# Designing a nanobody against a Bacteroidota transporter

The target is a transporter from Bacteroidota, or possibly one domain of it.

Target sequence: MVSNDPLHGKTLEMILTQLVDHYGWPELGNRIRINCFISNPSIKSSLTFLRKTPWARQKVETLYVRMLKNRG

Starting nanobody, numbered sequentially: DVQLQASGGGSVQAGGSLRLSCVASQNNFLEPVMGWYRQVPGSQRERVALIGGTGTIYAGSVEGRFTISRDNAKNSIYLQMNNLKPEDSAVYYCRAFYNNGYWGQGTQVTVSS

Here is the predicted structure of the unmutated complex.
Amino acid sequence: MVSNDPLHGKTLEMILTQLVDHYGWPELGNRIRINCFISNPSIKSSLTFLRKTPWARQKVETLYVRMLKNRG
Amino acid sequence: DVQLQASGGGSVQAGGSLRLSCVASQNNFLEPVMGWYRQVPGSQRERVALIGGTGTIYAGSVEGRFTISRDNAKNSIYLQMNNLKPEDSAVYYCRAFYNNGYWGQGTQVTVSS
Repeated sequence: MVSNDPLHGKTLEMILTQLVDHYGWPELGNRIRINCFISNPSIKSSLTFLRKTPWARQKVETLYVRMLKNRG
Repeated sequence: DVQLQASGGGSVQAGGSLRLSCVASQNNFLEPVMGWYRQVPGSQRERVALIGGTGTIYAGSVEGRFTISRDNAKNSIYLQMNNLKPEDSAVYYCRAFYNNGYWGQGTQVTVSS
């Protein structure tokens, strides 16, 4: 059965990386106002925060799904 | 300040293989995700492959032909390119995702039909 879940098979690491690739850290920080995206951002520090912070992770996943819809 | 040096490009006939290398000069190579991108003249850079701590992502046009790999002991990532096609001709760049990202100097790949 083919999955329609846009997050299927994707790790948080790769979701975040694709968002950073698409928006850049400054724009990502404007869209999701958390300090790890604004002050000396990195994938490593952001993953550490997101893994401990479910509300922030959900915002990241939601933005990713929106990004996929807008890109086709 | 991070410097990334891509190498291993060259000219090859269609169907051939090349292996690209990217060596990081600084501590920022400990970033969990790195990648290969390519650019043809007149186009934007396009993502070819990403490698993280737990997985890889490939562009659809290269899946099954290209393999990204990583050797943390050598501060390096690699791109094995098999069954090369003329449309793979481009300048290839490696990238780290610290801050706004760092790009290596590119290496030219030219595939003749």

Nothing here is measured at the bench: all structures and effects on binding are computed predictions.

## Arginine 95 to leucine

Problem: Arg95, in the binder's CDR3, forms a salt bridge with target Asp21. What happens when uncharged leucine takes its place?

Solution: The mutant ranks worse than the starting design, and its position on the target is uncertain. Leucine cannot pair with a carboxylate, so the missing salt bridge is the likely cost.

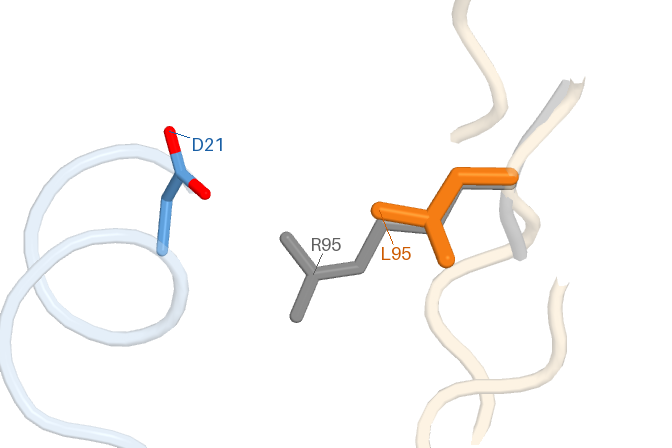
Arginine 95 to leucine, overlaid on the earlier pose near target Asp21, with the old side chain gray, the new one orange and the target blue. Here and below, any dashes link polar atoms that lie close in one sampled model; the text counts only contacts that most of the models share.

## Phenylalanine 97 to asparagine

Problem: The binder's Phe97, in CDR3, rests against target Thr17, Val20, Asp21 and Ile43. How does a small polar amide fare there?

Solution: It underperforms in silico, and no reliable complex emerges. This largely nonpolar patch probably suits a broad ring better than an amide that needs hydrogen-bond partners.

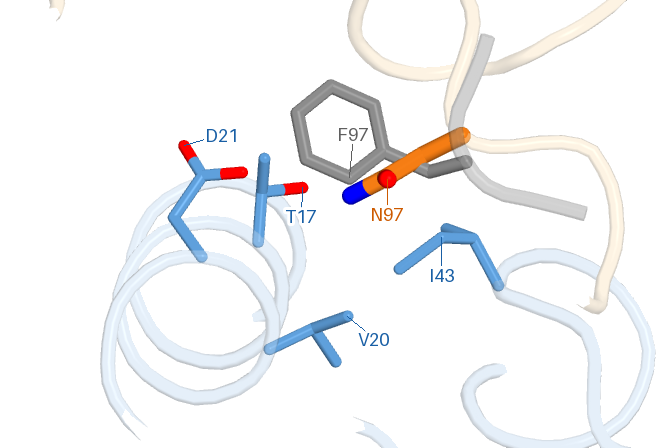
Phenylalanine 97 to asparagine, with target Thr17, Val20, Asp21 and Ile43.

## Leucine 50 to phenylalanine

Problem: Leu50, in the binder's CDR2, only grazes target Met14 and Thr17. What difference does a larger, aromatic side chain make?

Solution: The ranking hardly moves, so the starting design remains the current lead. Phe50 settles against target Thr17 and Asp21, while binder Thr54 gains packing with target Thr11 and hydrogen bonds to Thr11 and Glu13. The contacts do not explain why these additions bring no advantage.

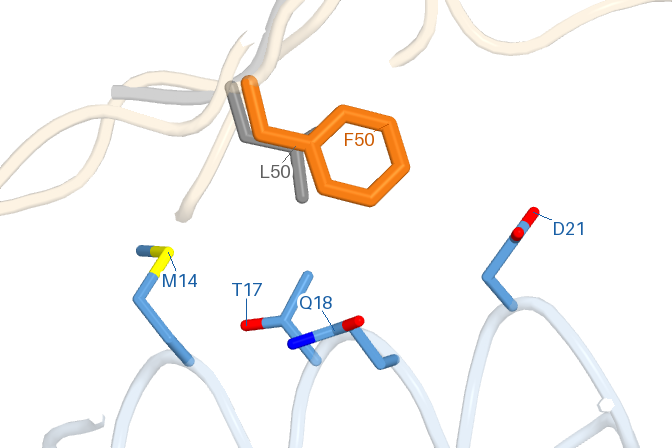
Leucine 50 to phenylalanine, with target Met14, Thr17, Gln18 and Asp21.

## Threonine 56 to proline

Problem: The binder's Thr56, in CDR2, brushes target Met14. How does the design respond to proline, which restricts the backbone?

Solution: The mutant ranks about level and is not kept. Pro56 makes no lasting target contact. Binder Thr54 now leans on target Thr11, but binder Ile57 loses target Gln18, and these shifts may offset each other.

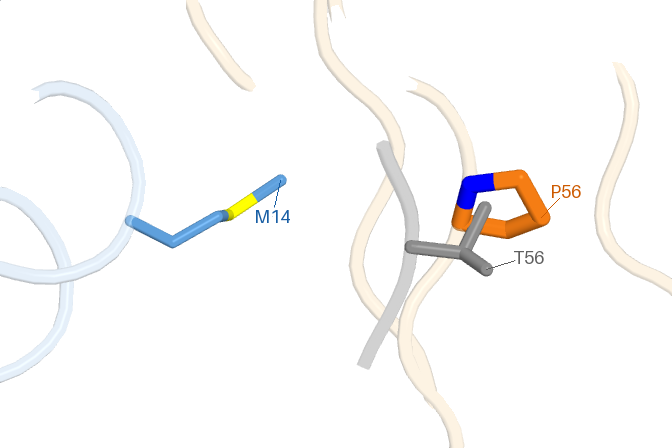
Threonine 56 to proline, beside target Met14.

## Valine 33 to proline

Problem: Val33, in the binder's CDR1, lies against target Glu13 and Thr17. What does proline do here?

Solution: The modelled interaction gets stronger, and this mutant becomes the current lead. Pro33 keeps valine's partners and also reaches target Ile43, although binder Asn99 loses its backbone hydrogen bond with target Pro41. The compact ring plausibly fits well between these helical residues and may also steady the loop.

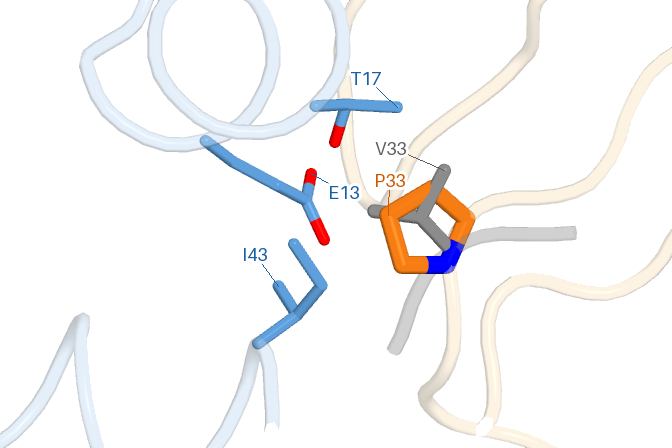
Valine 33 to proline, with target Glu13, Thr17 and Ile43.

## Proline 33 to leucine, isoleucine 51 to phenylalanine, glycine 52 to alanine

Problem: Binder Pro33 meets target Glu13, Thr17 and Ile43. In CDR2, Ile51 skims target Met14, and Gly52 skims Glu13 and Met14. What if they grow into leucine, phenylalanine and alanine, respectively?

Solution: The calculation strongly disfavors the mutant and cannot place it reliably. Added bulk may crowd the target helix, or the loop may need proline's rigidity, but no single mutation can take the blame.

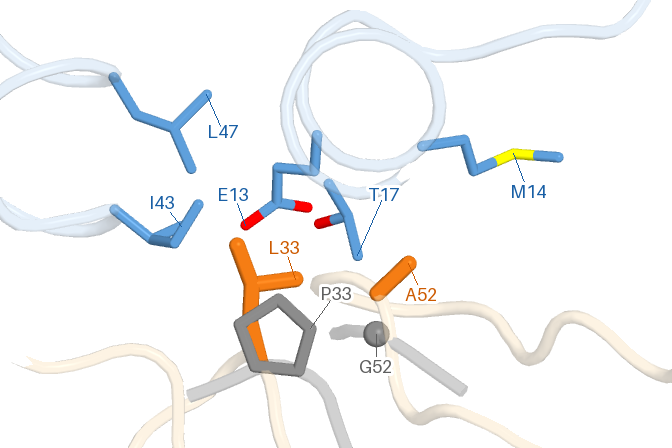
Proline 33 to leucine and glycine 52 to alanine, with target Glu13, Met14, Thr17, Ile43 and Leu47.

## Phenylalanine 97 to leucine

Problem: In the current lead, Phe97 presses against target Thr17 and Asp21. How does leucine, smaller but still hydrophobic, compare?

Solution: It ranks far worse, with no dependable binding geometry. Since asparagine also falls short, the ring's size and flat shape probably matter beyond simple hydrophobicity.

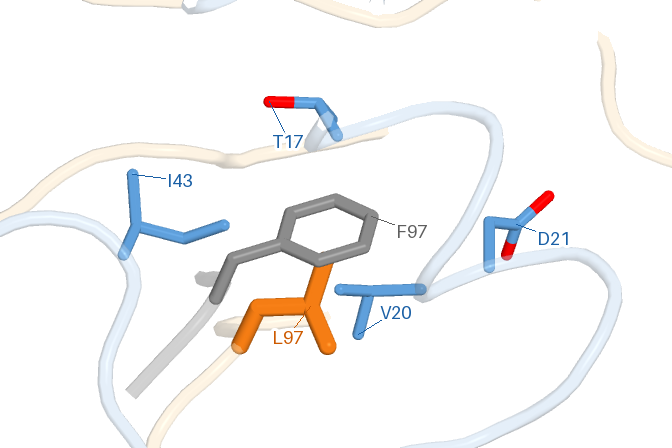
Phenylalanine 97 to leucine, with target Thr17, Val20, Asp21 and Ile43.

## Glycine 52 to histidine

Problem: Binder Gly52 has only faint contact with target Glu13 and Met14. What comes of adding a histidine ring?

Solution: The mutation is predicted to diminish binding sharply, and the complex is left ill defined. A likely reason is that the backbone lies too near the helix to admit a ring. Faint contact need not mean spare room.

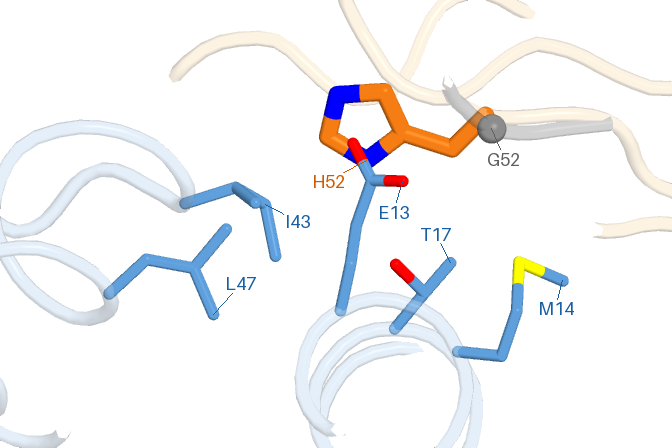
Glycine 52 to histidine, overlaid on the earlier pose, with target Glu13, Met14, Thr17, Ile43 and Leu47.

## Isoleucine 51 to valine, glycine 52 to lysine, asparagine 99 to lysine

Problem: Binder Ile51 grazes target Met14, and binder Gly52 grazes Glu13 and Met14. In CDR3, Asn99 has a backbone hydrogen bond to target Trp25. What follows from valine at 51 and lysines at 52 and 99?

Solution: The mutant underperforms badly in silico and has no trustworthy placement. Crowding by Lys52 would fit the histidine result, though the effects of these mutations cannot be separated.

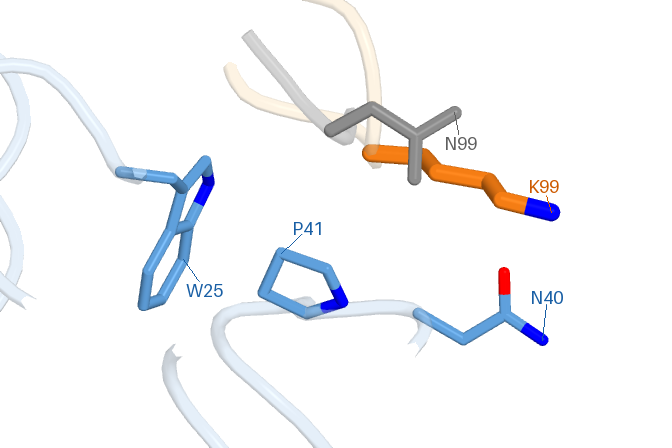
Asparagine 99 to lysine, overlaid on the earlier pose, with target Trp25, Asn40 and Pro41.

## Glycine 53 to serine

Problem: Gly53, in the binder's CDR2, makes a backbone hydrogen bond to target Glu13. What does serine's hydroxyl change?

Solution: The modelled interaction stays about the same, and the current lead stands. Ser53 retains the backbone bond and adds a side-chain bond to target Glu13. That bond may do little more than replace one to water.

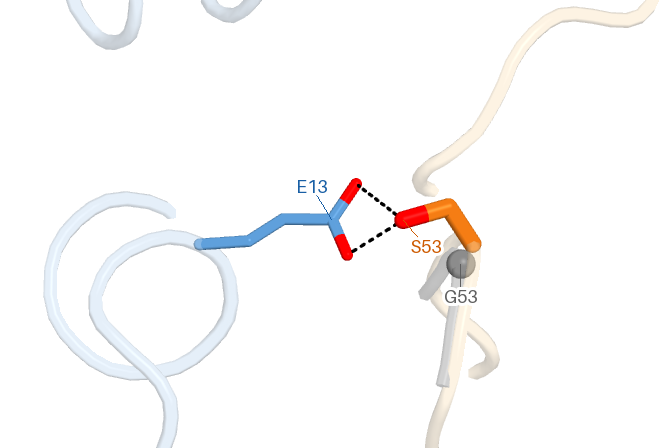
Glycine 53 to serine, beside target Glu13.

## Phenylalanine 97 to glycine

Problem: Binder Phe97 covers target Thr17 and Asp21. What happens with glycine, which has no side chain?

Solution: The modelled interaction gets much weaker, and no clear docking arrangement appears. Glycine presumably leaves a gap and loosens CDR3. As with asparagine and leucine, the result points to a need for the ring.

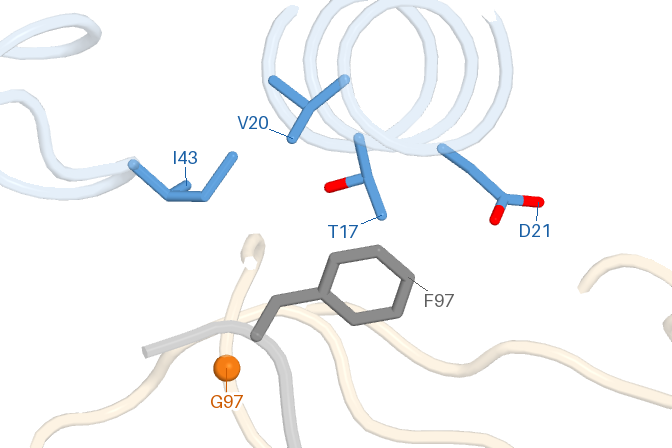
Phenylalanine 97 to glycine, overlaid on the earlier pose, with target Thr17, Val20, Asp21 and Ile43.

## Leucine 50 to phenylalanine, alongside Pro33

Problem: With Pro33 in the binder, its Leu50 sits against target Thr17. How does phenylalanine fare in this setting?

Solution: This time it ranks worse, and its contacts cannot be assigned with confidence. The same mutation is neutral alongside Val33, so Pro33 may seat the binder in a way that leaves less room at position 50.

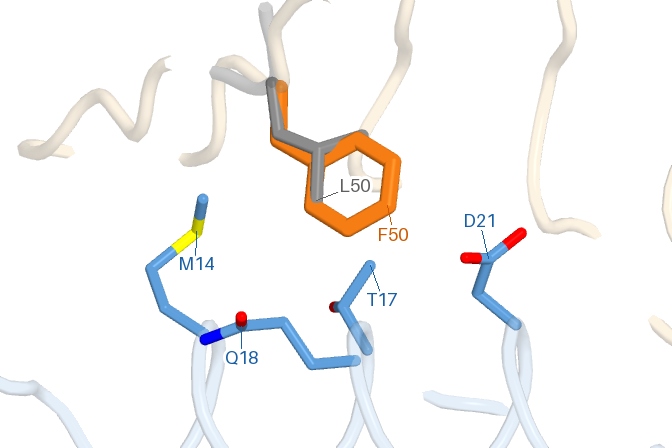
Leucine 50 to phenylalanine, near target Met14, Thr17, Gln18 and Asp21.

## Glycine 55 to phenylalanine

Problem: Gly55, in the binder's CDR2, just brushes target Met14. What does a large aromatic side chain do here?

Solution: The mutant outperforms the current lead in silico and replaces it. Phe55 spreads over target Glu13, Met14 and Thr17. Binder Thr54 also gains packing and a hydrogen bond with target Thr11, plus a backbone bond to Glu13. Those Thr54 contacts bring no benefit in the first Phe50 mutant, so the ring's coverage of the helix is the likelier cause.

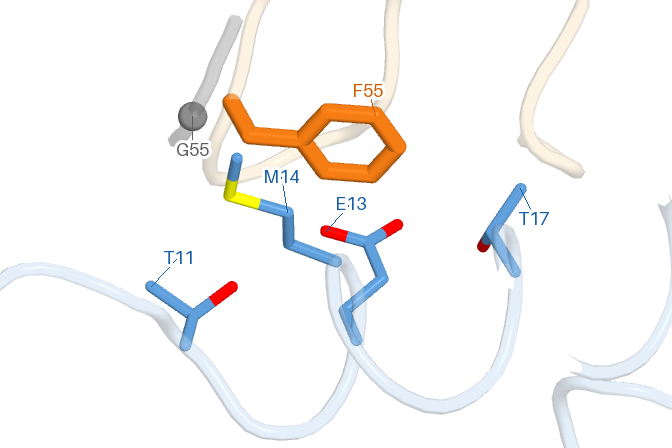
Glycine 55 to phenylalanine, with target Thr11, Glu13, Met14 and Thr17.

## Threonine 54 to aspartate

Problem: Binder Thr54 rests on target Thr11 and hydrogen-bonds to both Thr11 and Glu13. What is the effect of negatively charged aspartate?

Solution: The calculation shows no real preference, and threonine stays. Asp54 preserves the contacts with target Thr11 and the backbone bond to Glu13, but trades the side-chain bond to Glu13 for packing. That packing may compensate for bringing like charges together.

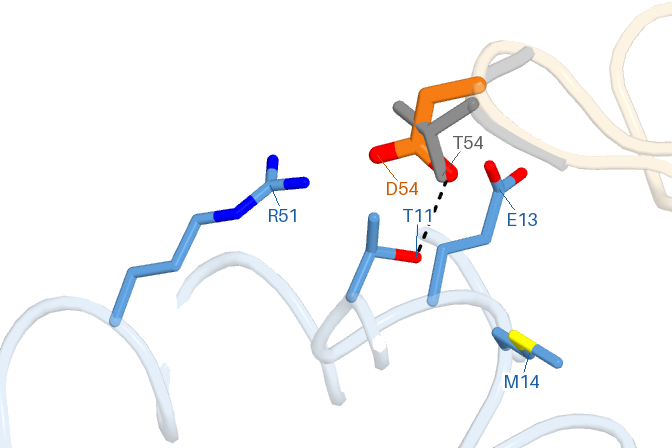
Threonine 54 to aspartate, with target Thr11, Glu13, Met14 and Arg51.

## Asparagine 99 to arginine

Problem: In the current lead, Asn99 makes only glancing contact with target Pro41. How does long, positively charged arginine compare?

Solution: Predicted binding is essentially unchanged, so the mutant is set aside. Arg99 makes a backbone hydrogen bond to target Trp25. Asparagine does the same in earlier designs, which suggests the new side chain adds little.

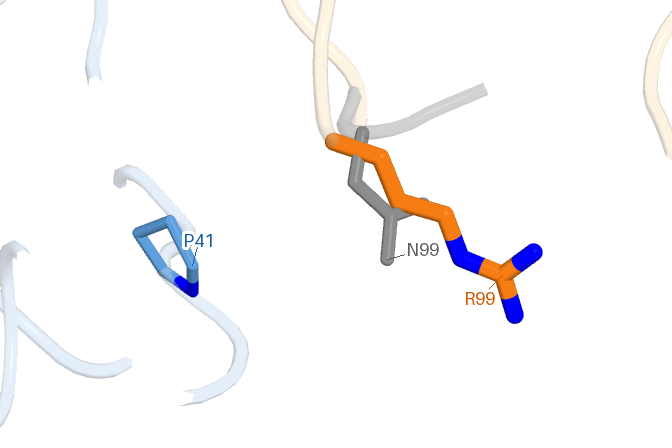
Asparagine 99 to arginine, beside target Pro41.

## Leucine 30 to asparagine, proline 33 to histidine, phenylalanine 55 to glutamine

Problem: Leu30, in the binder's CDR1, has no persistent target contact. Binder Pro33 and Phe55 share target Glu13 and Thr17, with Pro33 also reaching Ile43 and Phe55 reaching Met14. What if the three become asparagine, histidine and glutamine, respectively?

Solution: The mutant ranks far worse, without a credible bound arrangement. Putting polar groups in place of the nonpolar rings at 33 and 55 probably disrupts packing, though each mutation's share is unknown.

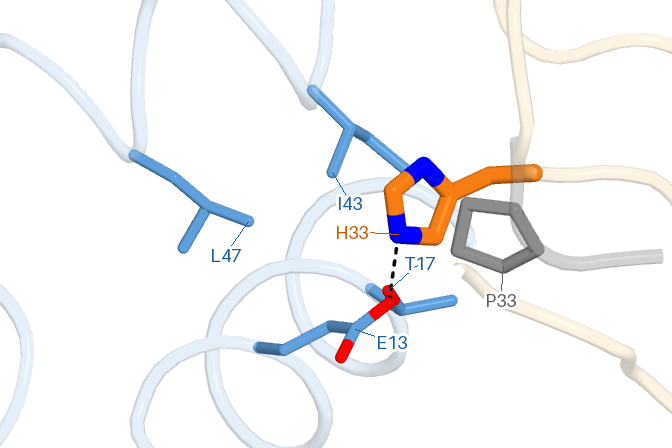
Proline 33 to histidine, with target Glu13, Thr17, Ile43 and Leu47.

## Leucine 30 to glycine, glycine 53 to serine, asparagine 99 to arginine

Problem: In the binder, Leu30 lacks a stable target partner, Gly53 has its backbone bond to target Glu13, and Asn99 skims target Pro41. What do glycine, serine and arginine at these positions do together?

Solution: The combination is predicted to boost binding and becomes the current lead. Gly30 has no regular partner either, Ser53 keeps the backbone bond to target Glu13, and Arg99 only grazes target Trp25 and Pro41. These contacts do not explain the gain. Ser53 and Arg99 are each neutral alone, the former on an earlier lead, but Gly30 is never tested separately and cannot be given the credit.

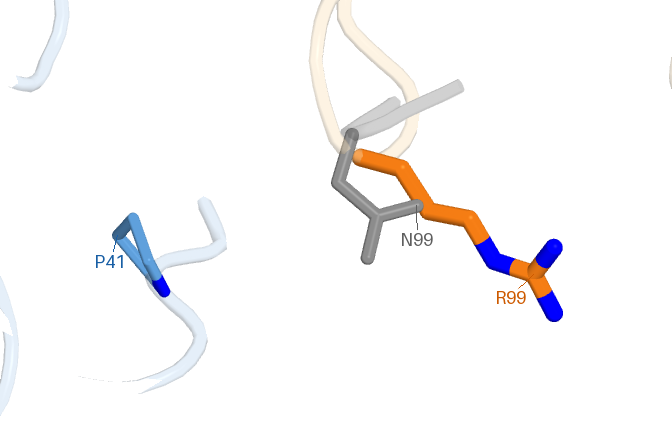
Asparagine 99 to arginine, near target Pro41.

## Leucine 50 to arginine, phenylalanine 55 to glycine, isoleucine 57 to valine

Problem: In the binder's CDR2, Leu50 brushes target Thr17, Phe55 covers target Glu13, Met14 and Thr17, and Ile57 leans on target Met14 and Gln18. What happens with arginine, glycine and valine, respectively?

Solution: The mutant is heavily disfavored by the calculation, and its orientation is unresolved. Glycine undoes an earlier gain, valine shortens a packing side chain, and arginine may bury a charge. Any of these could contribute.

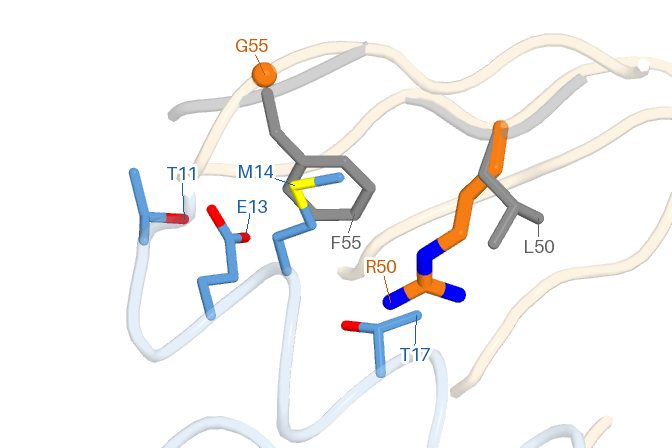
Leucine 50 to arginine and phenylalanine 55 to glycine, overlaid on the earlier pose, with target Thr11, Glu13, Met14 and Thr17.

## The final design and what this target wants

The best design carries valine 33 to proline, glycine 55 to phenylalanine, and the combination of leucine 30 to glycine, glycine 53 to serine and asparagine 99 to arginine. It ranks far better than the start, and its interface is predicted with confidence.

Final sequence: DVQLQASGGGSVQAGGSLRLSCVASQNNFGEPPMGWYRQVPGSQRERVALIGSTFTIYAGSVEGRFTISRDNAKNSIYLQMNNLKPEDSAVYYCRAFYRNGYWGQGTQVTVSS

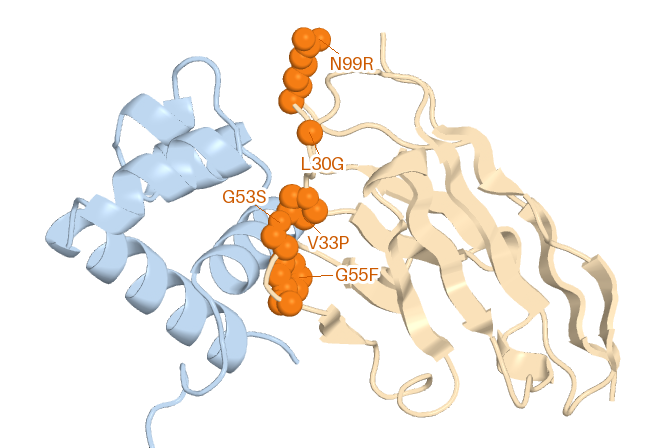
The whole final complex, with the target pale blue, the binder pale orange and side chains that differ from the start as orange spheres.

The predictions favor a binder that covers the target's helical face from Glu13 to Asp21 with well-fitted nonpolar side chains. They prefer compact proline at binder position 33, reaching target Ile43, and phenylalanine at both 55 and 97, on either side of target Thr17. Binder Ile57 extends this surface over target Met14 and Gln18.

Polar contacts flank the modelled patch. Target Asp21 takes salt bridges from binder Arg95 and framework Arg47, plus a hydrogen bond from framework Tyr37. Of these, only Arg95 is tested, and its positive charge appears worth keeping. At the other end, small polar residues at binder positions 53 and 54 hydrogen-bond to target Glu13, with 54 also reaching Thr11.

The predictions disfavor smaller side chains at binder position 97, bulk at 52, leucine at 95, and phenylalanine at 50 once Pro33 is present. Larger residues at 33 also look risky, though they appear only alongside other mutations. Extra contacts alone do not ensure a better ranking, so each mutation is best judged in the design that will carry it.